Nanobody variants against a YCII-related domain protein from Chloroflexota

The most distinctive residue of this site is an arginine on the target, at the end of a helix, where the binder has to satisfy a positive charge as well as cover greasy neighbours. The target is a YCII-related domain-containing protein from an unclassified Chloroflexota bacterium, and the sequence shown may be one domain of it. The binder is a nanobody. Everything here, structures and outcomes alike, is computed from modelled interfaces; nothing has been measured at the bench, so whether any design really binds is unknown.

Target sequence: MTDELPPGVAIETIFVVEATYGPDAAERRRPVRAEHLARIARLRDEGIVLEAGGYLDFSTALMLVRAPDADAALALFADDVYLRTGVWTELRARPLGRVVRG
Starting nanobody: QVQLVESGGALVQPGGSLRLSCAASGFTGPPLLYRWYRQAPGKEREWVAGMSSRGGRTSYEDSVKGRFTISRDDARNTVYLQMNSLKPEDTAVYYCNVLRREFYWGQGTQVTVSS

Predicted complex (target, then binder):
């Protein structure tokens, strides 16, 4: 298979940031949830966050972000109140080739 | 290699104070987040305090707020936990937890608050 792309198709490198919810996350996030969601909304408005959400079983949250590298993607969420207070216990970032229309 | 070394744990009477240190080395850049956890006998490890590198924002678990202070010395790559007005329920192994590209844990330092 070649690296050529069909007409009208492009690949954008973005980052998937995965956060692991800690025990009792639904209860523990209550005092900080508004701050967290406001921050996510702000980053979405700035075009930095493309999508954000959590699996409804409280296993993992996913944030699809534009960043120059994995370190920058991690830095976007290292200051998040969920991470600072342990609502999220782990954080990872991986590059993703996002298929987009050219 | 990445190393986190906690120190400062001791036996202290109720009402006393201790300062824990966590010296970080081997990182390829400045850490992004510092946290302290503790684990009391027979209990799950629990979050105590956190501080982001950028902006220096801090947060504390409710039972320690006003008594514990997280701080850092960037030149020494060291994070501290100042613990005042210690209570027997603060007895635990305290762990340093640091984010750079992944989370790293120290080996822990024992704090015992007992008369």
């Amino acid at each position: 298979m070649t690296d050529e792309l069909p007409p009208g198709v492009a690949i954008e490198t973005i980052f998937v940031v995965e956060a692991t919810y800690g025990p009792d996350a639904a209860e523990r996030r209550r005092p900080v949830r508004a701050e967290h969601l406001a921050r996510i909304a702000r980053l979405r408005d700035e075009g930095i966050v493309l999508e954000a959400g959590g699996y409804l079983d409280f296993s993992t949250a996913l944030m699809l972000v534009r960043a120059p590298d994995a370190d920058a993607a991690l830095a976007l969420f290292a200051d998040d109140v969920y991470l600072r207070t342990g609502v999220w216990t782990e954080l990872r970032a991986r590059p993703l080739g996002r298929v987009v229309r050219g | 290699q990445v190393q986190l070394v906690e120190s400062g744990g001791a036996l202290v009477q109720p009402g006393g104070s201790l300062r824990l240190s966590c010296a970080a080395s081997g990182f390829t850049g400045p850490p992004l987040l510092y946290r302290w956890y503790r684990q009391a006998p027979g209990k799950e490890r629990e979050w105590v305090a956190g501080m982001s590198s950028r902006g220096g924002r801090t947060s504390y678990e409710d039972s320690v707020k006003g008594r514990f202070t997280i701080s850092r010395d960037d030149a020494r790559n060291t994070v501290y936990l100042q613990m005042n007005s210690l209570k027997p329920e603060d007895t635990a192994v305290y762990y340093c937890n640091v984010l750079r590209r992944e989370f790293y844990w120290g080996q822990g330092t024992q704090v015992t608050v007992s008369s």

Numbering simply runs along each chain, so nanobody positions do not follow an antibody scheme. The arginine is the target's R84. Around it lie the helix residues E35, L74, A75, A78 and L83, the acidic D71 and D79, and the strand residues T89, E90 and L91. In the starting model, the binder's CDR1 places L32 on L74, A75 and A78, and L33 on L83 and R84, while R35 hydrogen-bonds to the backbone of L83, W88 and T89. From CDR2, S52 bonds to D79, R57 forms a salt bridge with E35, and S59 bonds to R84. Framework W47 also covers R84. In CDR3, L99 meets A78, R100 and R101 pair with D71, and F103 covers L83, E90 and L91. Each variant below is compared with the reference, meaning the best design so far.

When you put L32I into the binder, predicted affinity for the target falls, and the reference stays as it was. L32 sits in CDR1 against the target's L74, A75 and A78. The model does not place I32 with any confidence, so its new contacts are unknown. Both side chains are greasy and equal in size, so the branching of isoleucine may suit this patch less well, though the contacts cannot confirm it.

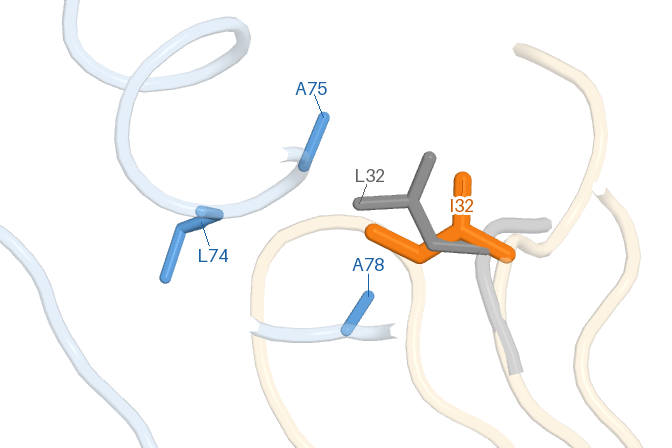
L32I in CDR1, with the old side chain in gray, the new one in orange and the target's L74, A75 and A78 in blue. These views use one predicted model apiece and draw its polar contacts as dashes; the description keeps to bonds found in a majority of the models.

Carrying S53R, the binder is probably no different from the reference in predicted affinity, and the substitution is not kept. Position 53, in CDR2, has no lasting contact with the target either as serine or as arginine. The neighbouring S52 loses its hydrogen bond to the target's D79, yet the prediction hardly moves. An added charge that reaches no partner probably has little to offer.

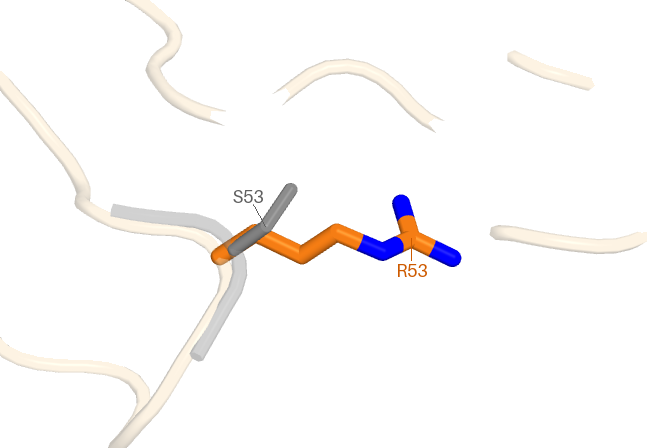
S53R in CDR2, where no target residue is close enough to be drawn.

According to the structural model, R54D + R57S decreases binding to the target, and the reference is unchanged. Both positions are in CDR2. R54 only grazes the target's A75 and D79, while R57 forms a salt bridge with E35 and lies on R84. Neither replacement is placed reliably. The variant removes two positive charges near acidic D79 and E35, a likely reason for the loss, but the pair does not show which substitution matters more.

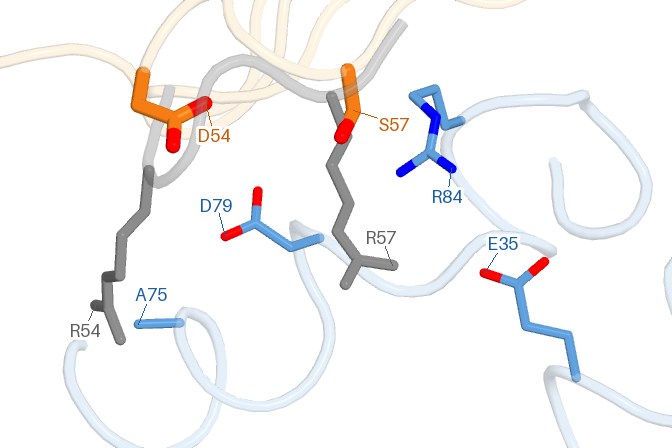
R54D and R57S in CDR2, with the target's E35, A75, D79 and R84.

Flag on L32Y + F103L: possible affinity loss, and a large one by prediction, so the reference stands. L32 covers the target's L74, A75 and A78 from CDR1, and F103 covers L83, E90 and L91 from CDR3. Neither new side chain has a trustworthy position. Tyrosine is bulkier and more polar than leucine, and leucine lacks the aromatic ring of phenylalanine, so either change could disturb its patch; the two effects cannot be separated.

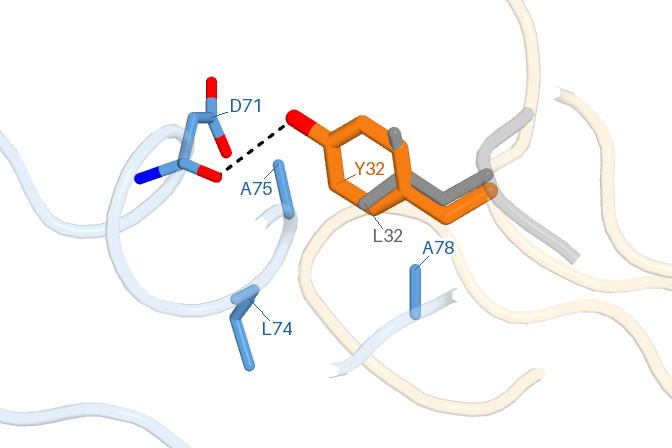
L32Y in CDR1, from the L32Y + F103L variant, with the target's D71, L74, A75 and A78.

What is modeled in this case is G55D, and it appears to enhance predicted binding to the target; this variant becomes the reference. Position 55 is in CDR2 and has no steady target contact before or after. The changes are next door: R54 now forms a salt bridge with the target's D79, S52 bonds to R84 instead of D79, and W47 reaches G86, while L32 lets go of L74. The benefit is therefore probably indirect, through the neighbouring residues.

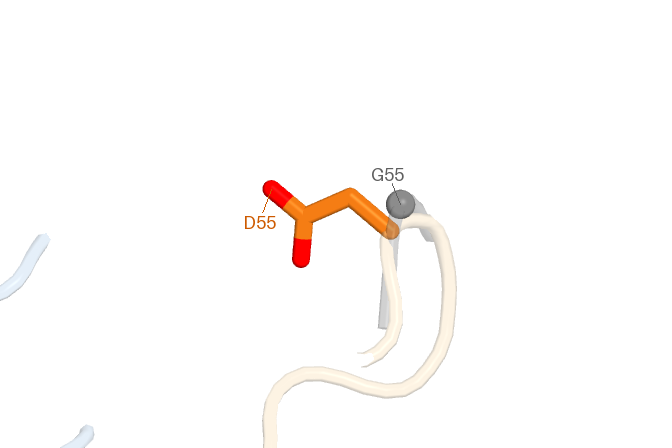
G55D in CDR2, where no target residue is close enough to be drawn.

R57T leaves the binder a weaker binder in the prediction, and the reference with D55 is kept. R57, in CDR2, pairs with the target's E35 but also holds its positive charge close to R84. T57 still rests on R84 and removes that repulsion, but it gives up the salt bridge. L32 regains L74, which does not make up for it. Losing the positive charge near E35 is the likely cost.

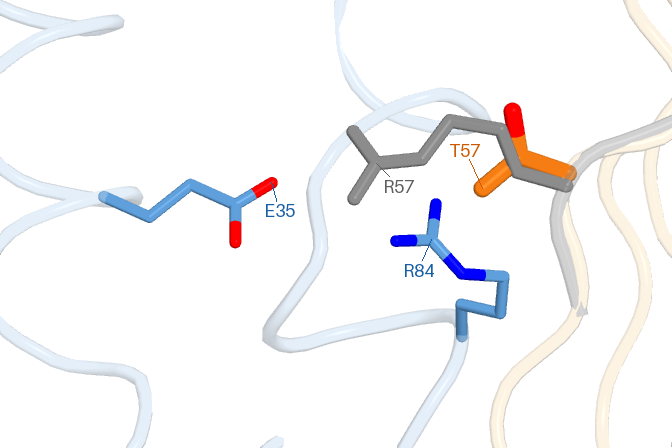
R57T in CDR2, with the target's E35 and R84.

When you put R35Q into the binder, predicted affinity for the target falls sharply, and the reference holds. R35 is the CDR1 residue whose side chain hydrogen-bonds to the backbone of the target's L83, W88 and T89. Glutamine is polar too, but shorter and uncharged, and the model cannot settle where it goes. It probably cannot replace the whole set of bonds.

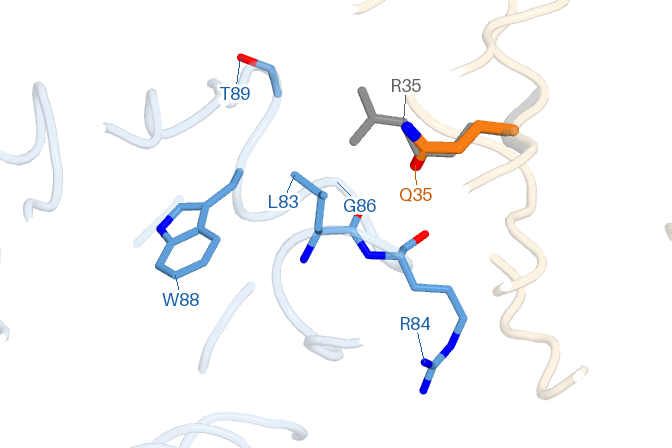
R35Q in CDR1, laid onto the earlier design's pose, with the target's L83, R84, G86, W88 and T89.

Carrying M51W + R54H, the binder is probably a much weaker binder than the reference, which remains in place. Both positions are in CDR2. M51 makes only slight contact with the target's R84, while R54 holds a salt bridge with D79. Both replacements are poorly placed by the model. Histidine is a less dependable positive charge than arginine, and tryptophan is far bulkier than methionine; either could contribute, and the pair leaves the question open.

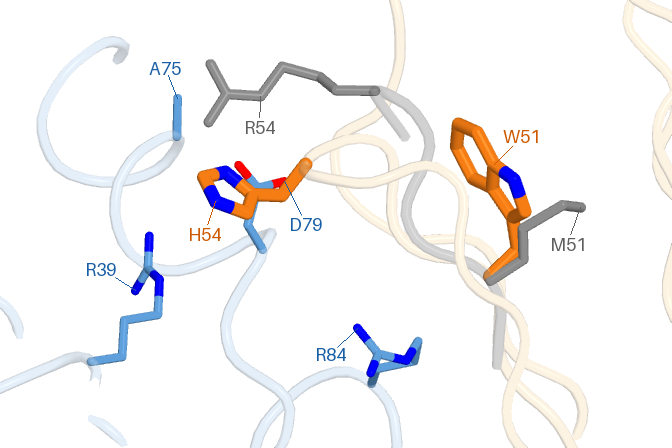
M51W and R54H in CDR2, laid onto the earlier design's pose, with the target's R39, A75, D79 and R84.

According to the structural model, R101Y + E102K increases binding to the target, and both substitutions are carried forward. They sit side by side in CDR3. R101 pairs with the target's D71, whereas Y101 merely skims D71 and L74; position 102 has no lasting contact in either form. In CDR2, R54 gains contact with D79 and R57 with R84. The lost salt bridge would not suggest a gain. Replacing an acidic residue with a basic one near D71 may help, but the contributions are not separated.

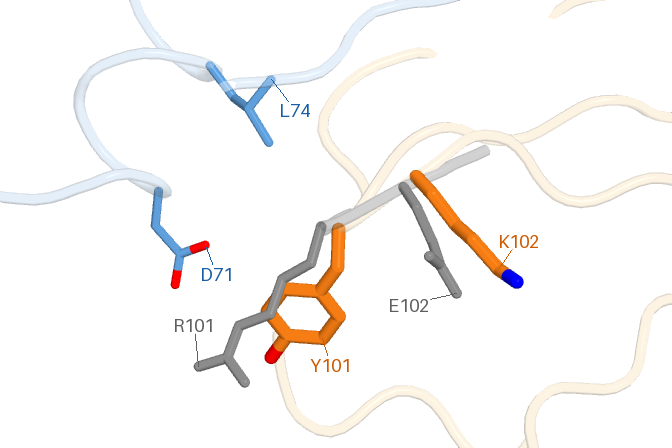
R101Y and E102K in CDR3, with the target's D71 and L74.

Flag on R35N + F103P: possible affinity loss, predicted to be large, and the reference is unchanged. R35 again supplies the hydrogen bonds to the backbone of the target's L83, W88 and T89, while F103 covers L83, T89 and E90. Neither new residue is placed with confidence. Asparagine is much shorter than arginine, and proline has no aromatic ring, so both ends of the patch probably suffer, in unknown proportion.

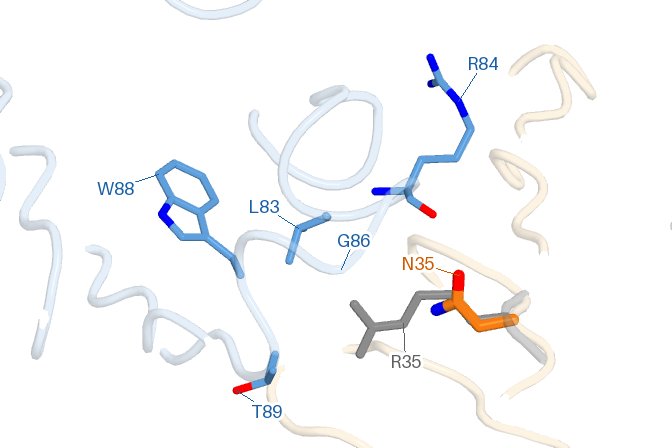
R35N in CDR1, from the R35N + F103P variant, laid onto the earlier design's pose, with the target's L83, R84, G86, W88 and T89.

What is modeled in this case is R35H, and it appears to impair predicted binding to the target severely; the reference stays. This tests position 35 alone again, where arginine bonds to the backbone of the target's L83, W88 and T89. Histidine can form hydrogen bonds, but it is smaller, and its position is unresolved. It probably offers too little reach and too few bonds to stand in for arginine.

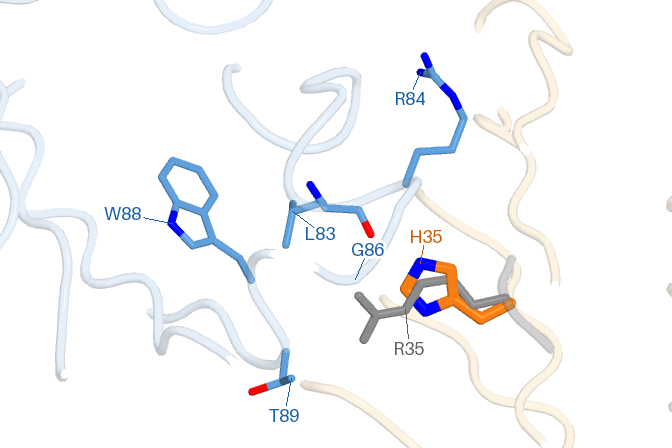
R35H in CDR1, laid onto the earlier design's pose, with the target's L83, R84, G86, W88 and T89.

S59V leaves the binder a far weaker binder by prediction, and the reference is retained. S59, in CDR2, both touches the target's R84 and hydrogen-bonds to it. V59 still covers R84 and adds T85, but its side chain cannot hydrogen-bond. S52 also switches its bond from R84 to D79. More greasy contact probably does not repay the polar partners taken from R84.

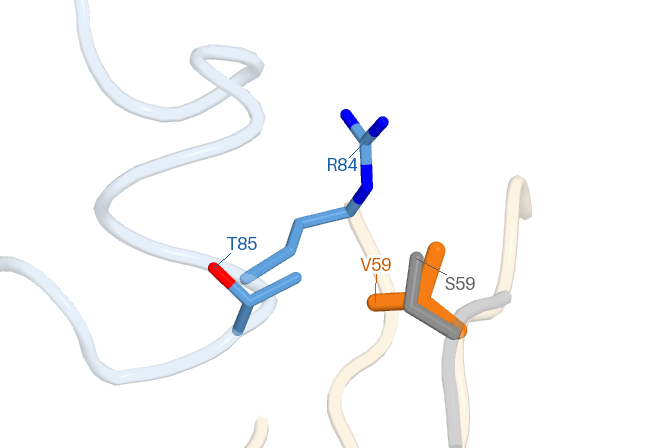
S59V in CDR2, with the target's R84 and T85.

When you put S59F into the binder, predicted affinity for the target falls by a wide margin, and the reference is kept. The starting contact is the same hydrogen bond from S59 to the target's R84. Phenylalanine cannot make that bond either, and it is much larger; the model finds no dependable place for it. Loss of the polar group is the reason that fits both this variant and the valine one.

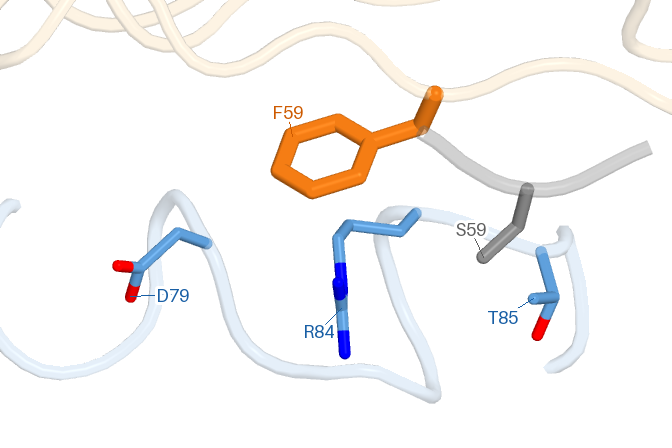
S59F in CDR2, with the target's D79, R84 and T85.

Carrying Y101I, the binder is probably a weaker binder than the reference, so Y101 stays. This CDR3 residue lightly touches the target's D71 and L74, and isoleucine touches the same two just as lightly. The listed contacts therefore do not explain the drop. Isoleucine lacks tyrosine's ring and hydroxyl group, which may matter beside a mixed acidic and greasy pair.

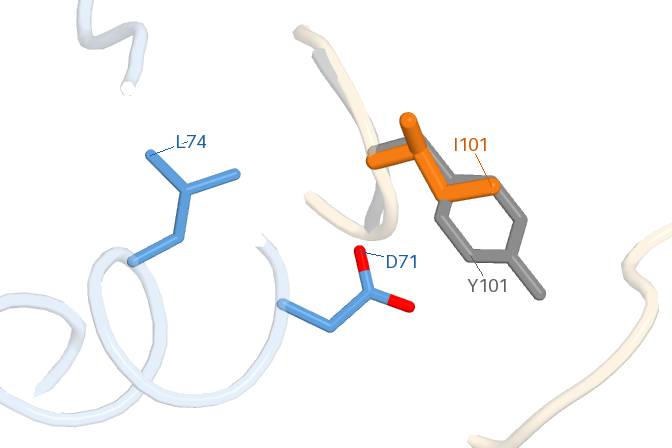
Y101I in CDR3, with the target's D71 and L74.

According to the structural model, R57K increases binding to the target, and K57 joins the reference. In CDR2, R57 pairs with the target's E35 while its charge crowds R84. K57 still lies on R84, but neither the salt bridge nor the crowding is recorded. Nearby, R54 trades contact with D79 for contact with A75. Lysine probably helps by keeping a positive charge without the close clash; threonine also relieved the clash, but lost the charge.

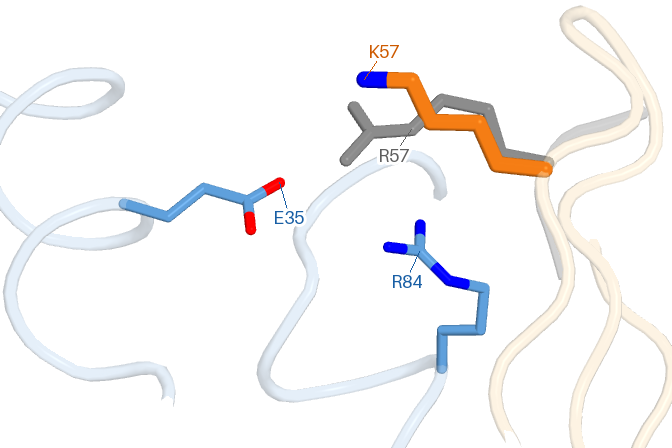
R57K in CDR2, with the target's E35 and R84.

Flag on R35Y + F103R: possible affinity loss, again predicted to be large, and the reference does not change. The substitutions remove the CDR1 arginine that bonds to the backbone of the target's L83, W88 and T89, and the CDR3 phenylalanine that covers L83, T89 and E90. Both new side chains are uncertainly placed. Tyrosine lacks arginine's charge and its capacity for several hydrogen bonds, a probable part of the loss; the share due to F103R is unknown.

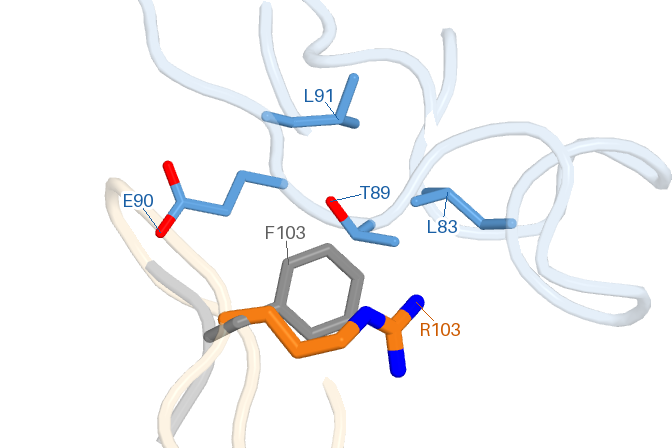
F103R in CDR3, from the R35Y + F103R variant, with the target's L83, T89, E90 and L91.

What is modeled in this case is R100S, and it appears to impair predicted binding to the target badly, so R100 is retained. In the reference, this CDR3 arginine makes only light contact with the target's D71 and L74; S100 makes no lasting contact. R54 also loses its hydrogen bond to the backbone of A75, although F103 gains L91. Removing a positive charge near acidic D71 is a likely contributor.

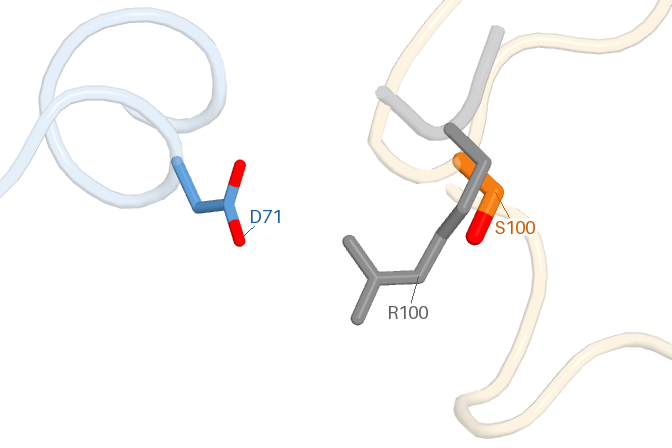
R100S in CDR3, with the target's D71.

The best design carries G55D, R57K, R101Y and E102K, and is predicted to be a far stronger binder than the starting nanobody. Its modelled interface is held with moderate confidence.

Best nanobody: QVQLVESGGALVQPGGSLRLSCAASGFTGPPLLYRWYRQAPGKEREWVAGMSSRDGKTSYEDSVKGRFTISRDDARNTVYLQMNSLKPEDTAVYYCNVLRYKFYWGQGTQVTVSS

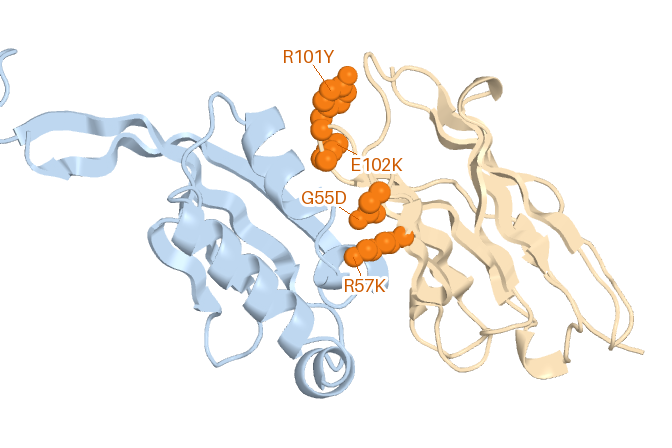
The whole complex, with the target in pale blue, the binder in pale orange and the side chains that differ from the start as orange spheres.

What this target wants, as far as the predictions go, is a polar and charged frame around a greasy centre. They favor arginine at binder position 35 above all, because every replacement tried there comes with a large predicted loss, including glutamine and histidine on their own. They favor a small, hydrogen-bonding serine at 59 to meet the target's R84, and disfavor valine or phenylalanine there. At 57 they favor lysine over arginine, and arginine over threonine: a positive charge, but not one pressed against R84.

Near the target's D71, the predictions favor keeping R100, and tyrosine over isoleucine at 101 once K102 is present; how much K102 itself adds is unresolved. Aspartate at 55 is favored although it does not touch the target steadily. R54 has a salt bridge with D79 worth preserving, but its replacements were tried only alongside other substitutions. Leucine at 32 is favored over isoleucine against the A75 and A78 patch, and tyrosine there is doubtful. Phenylalanine at 103 looks well suited to L83 and T89, though it was never tested alone. What to avoid, then, is giving up the hydrogen bonds to the backbone around L83, W88 and T89, or swapping R84's polar partner for grease.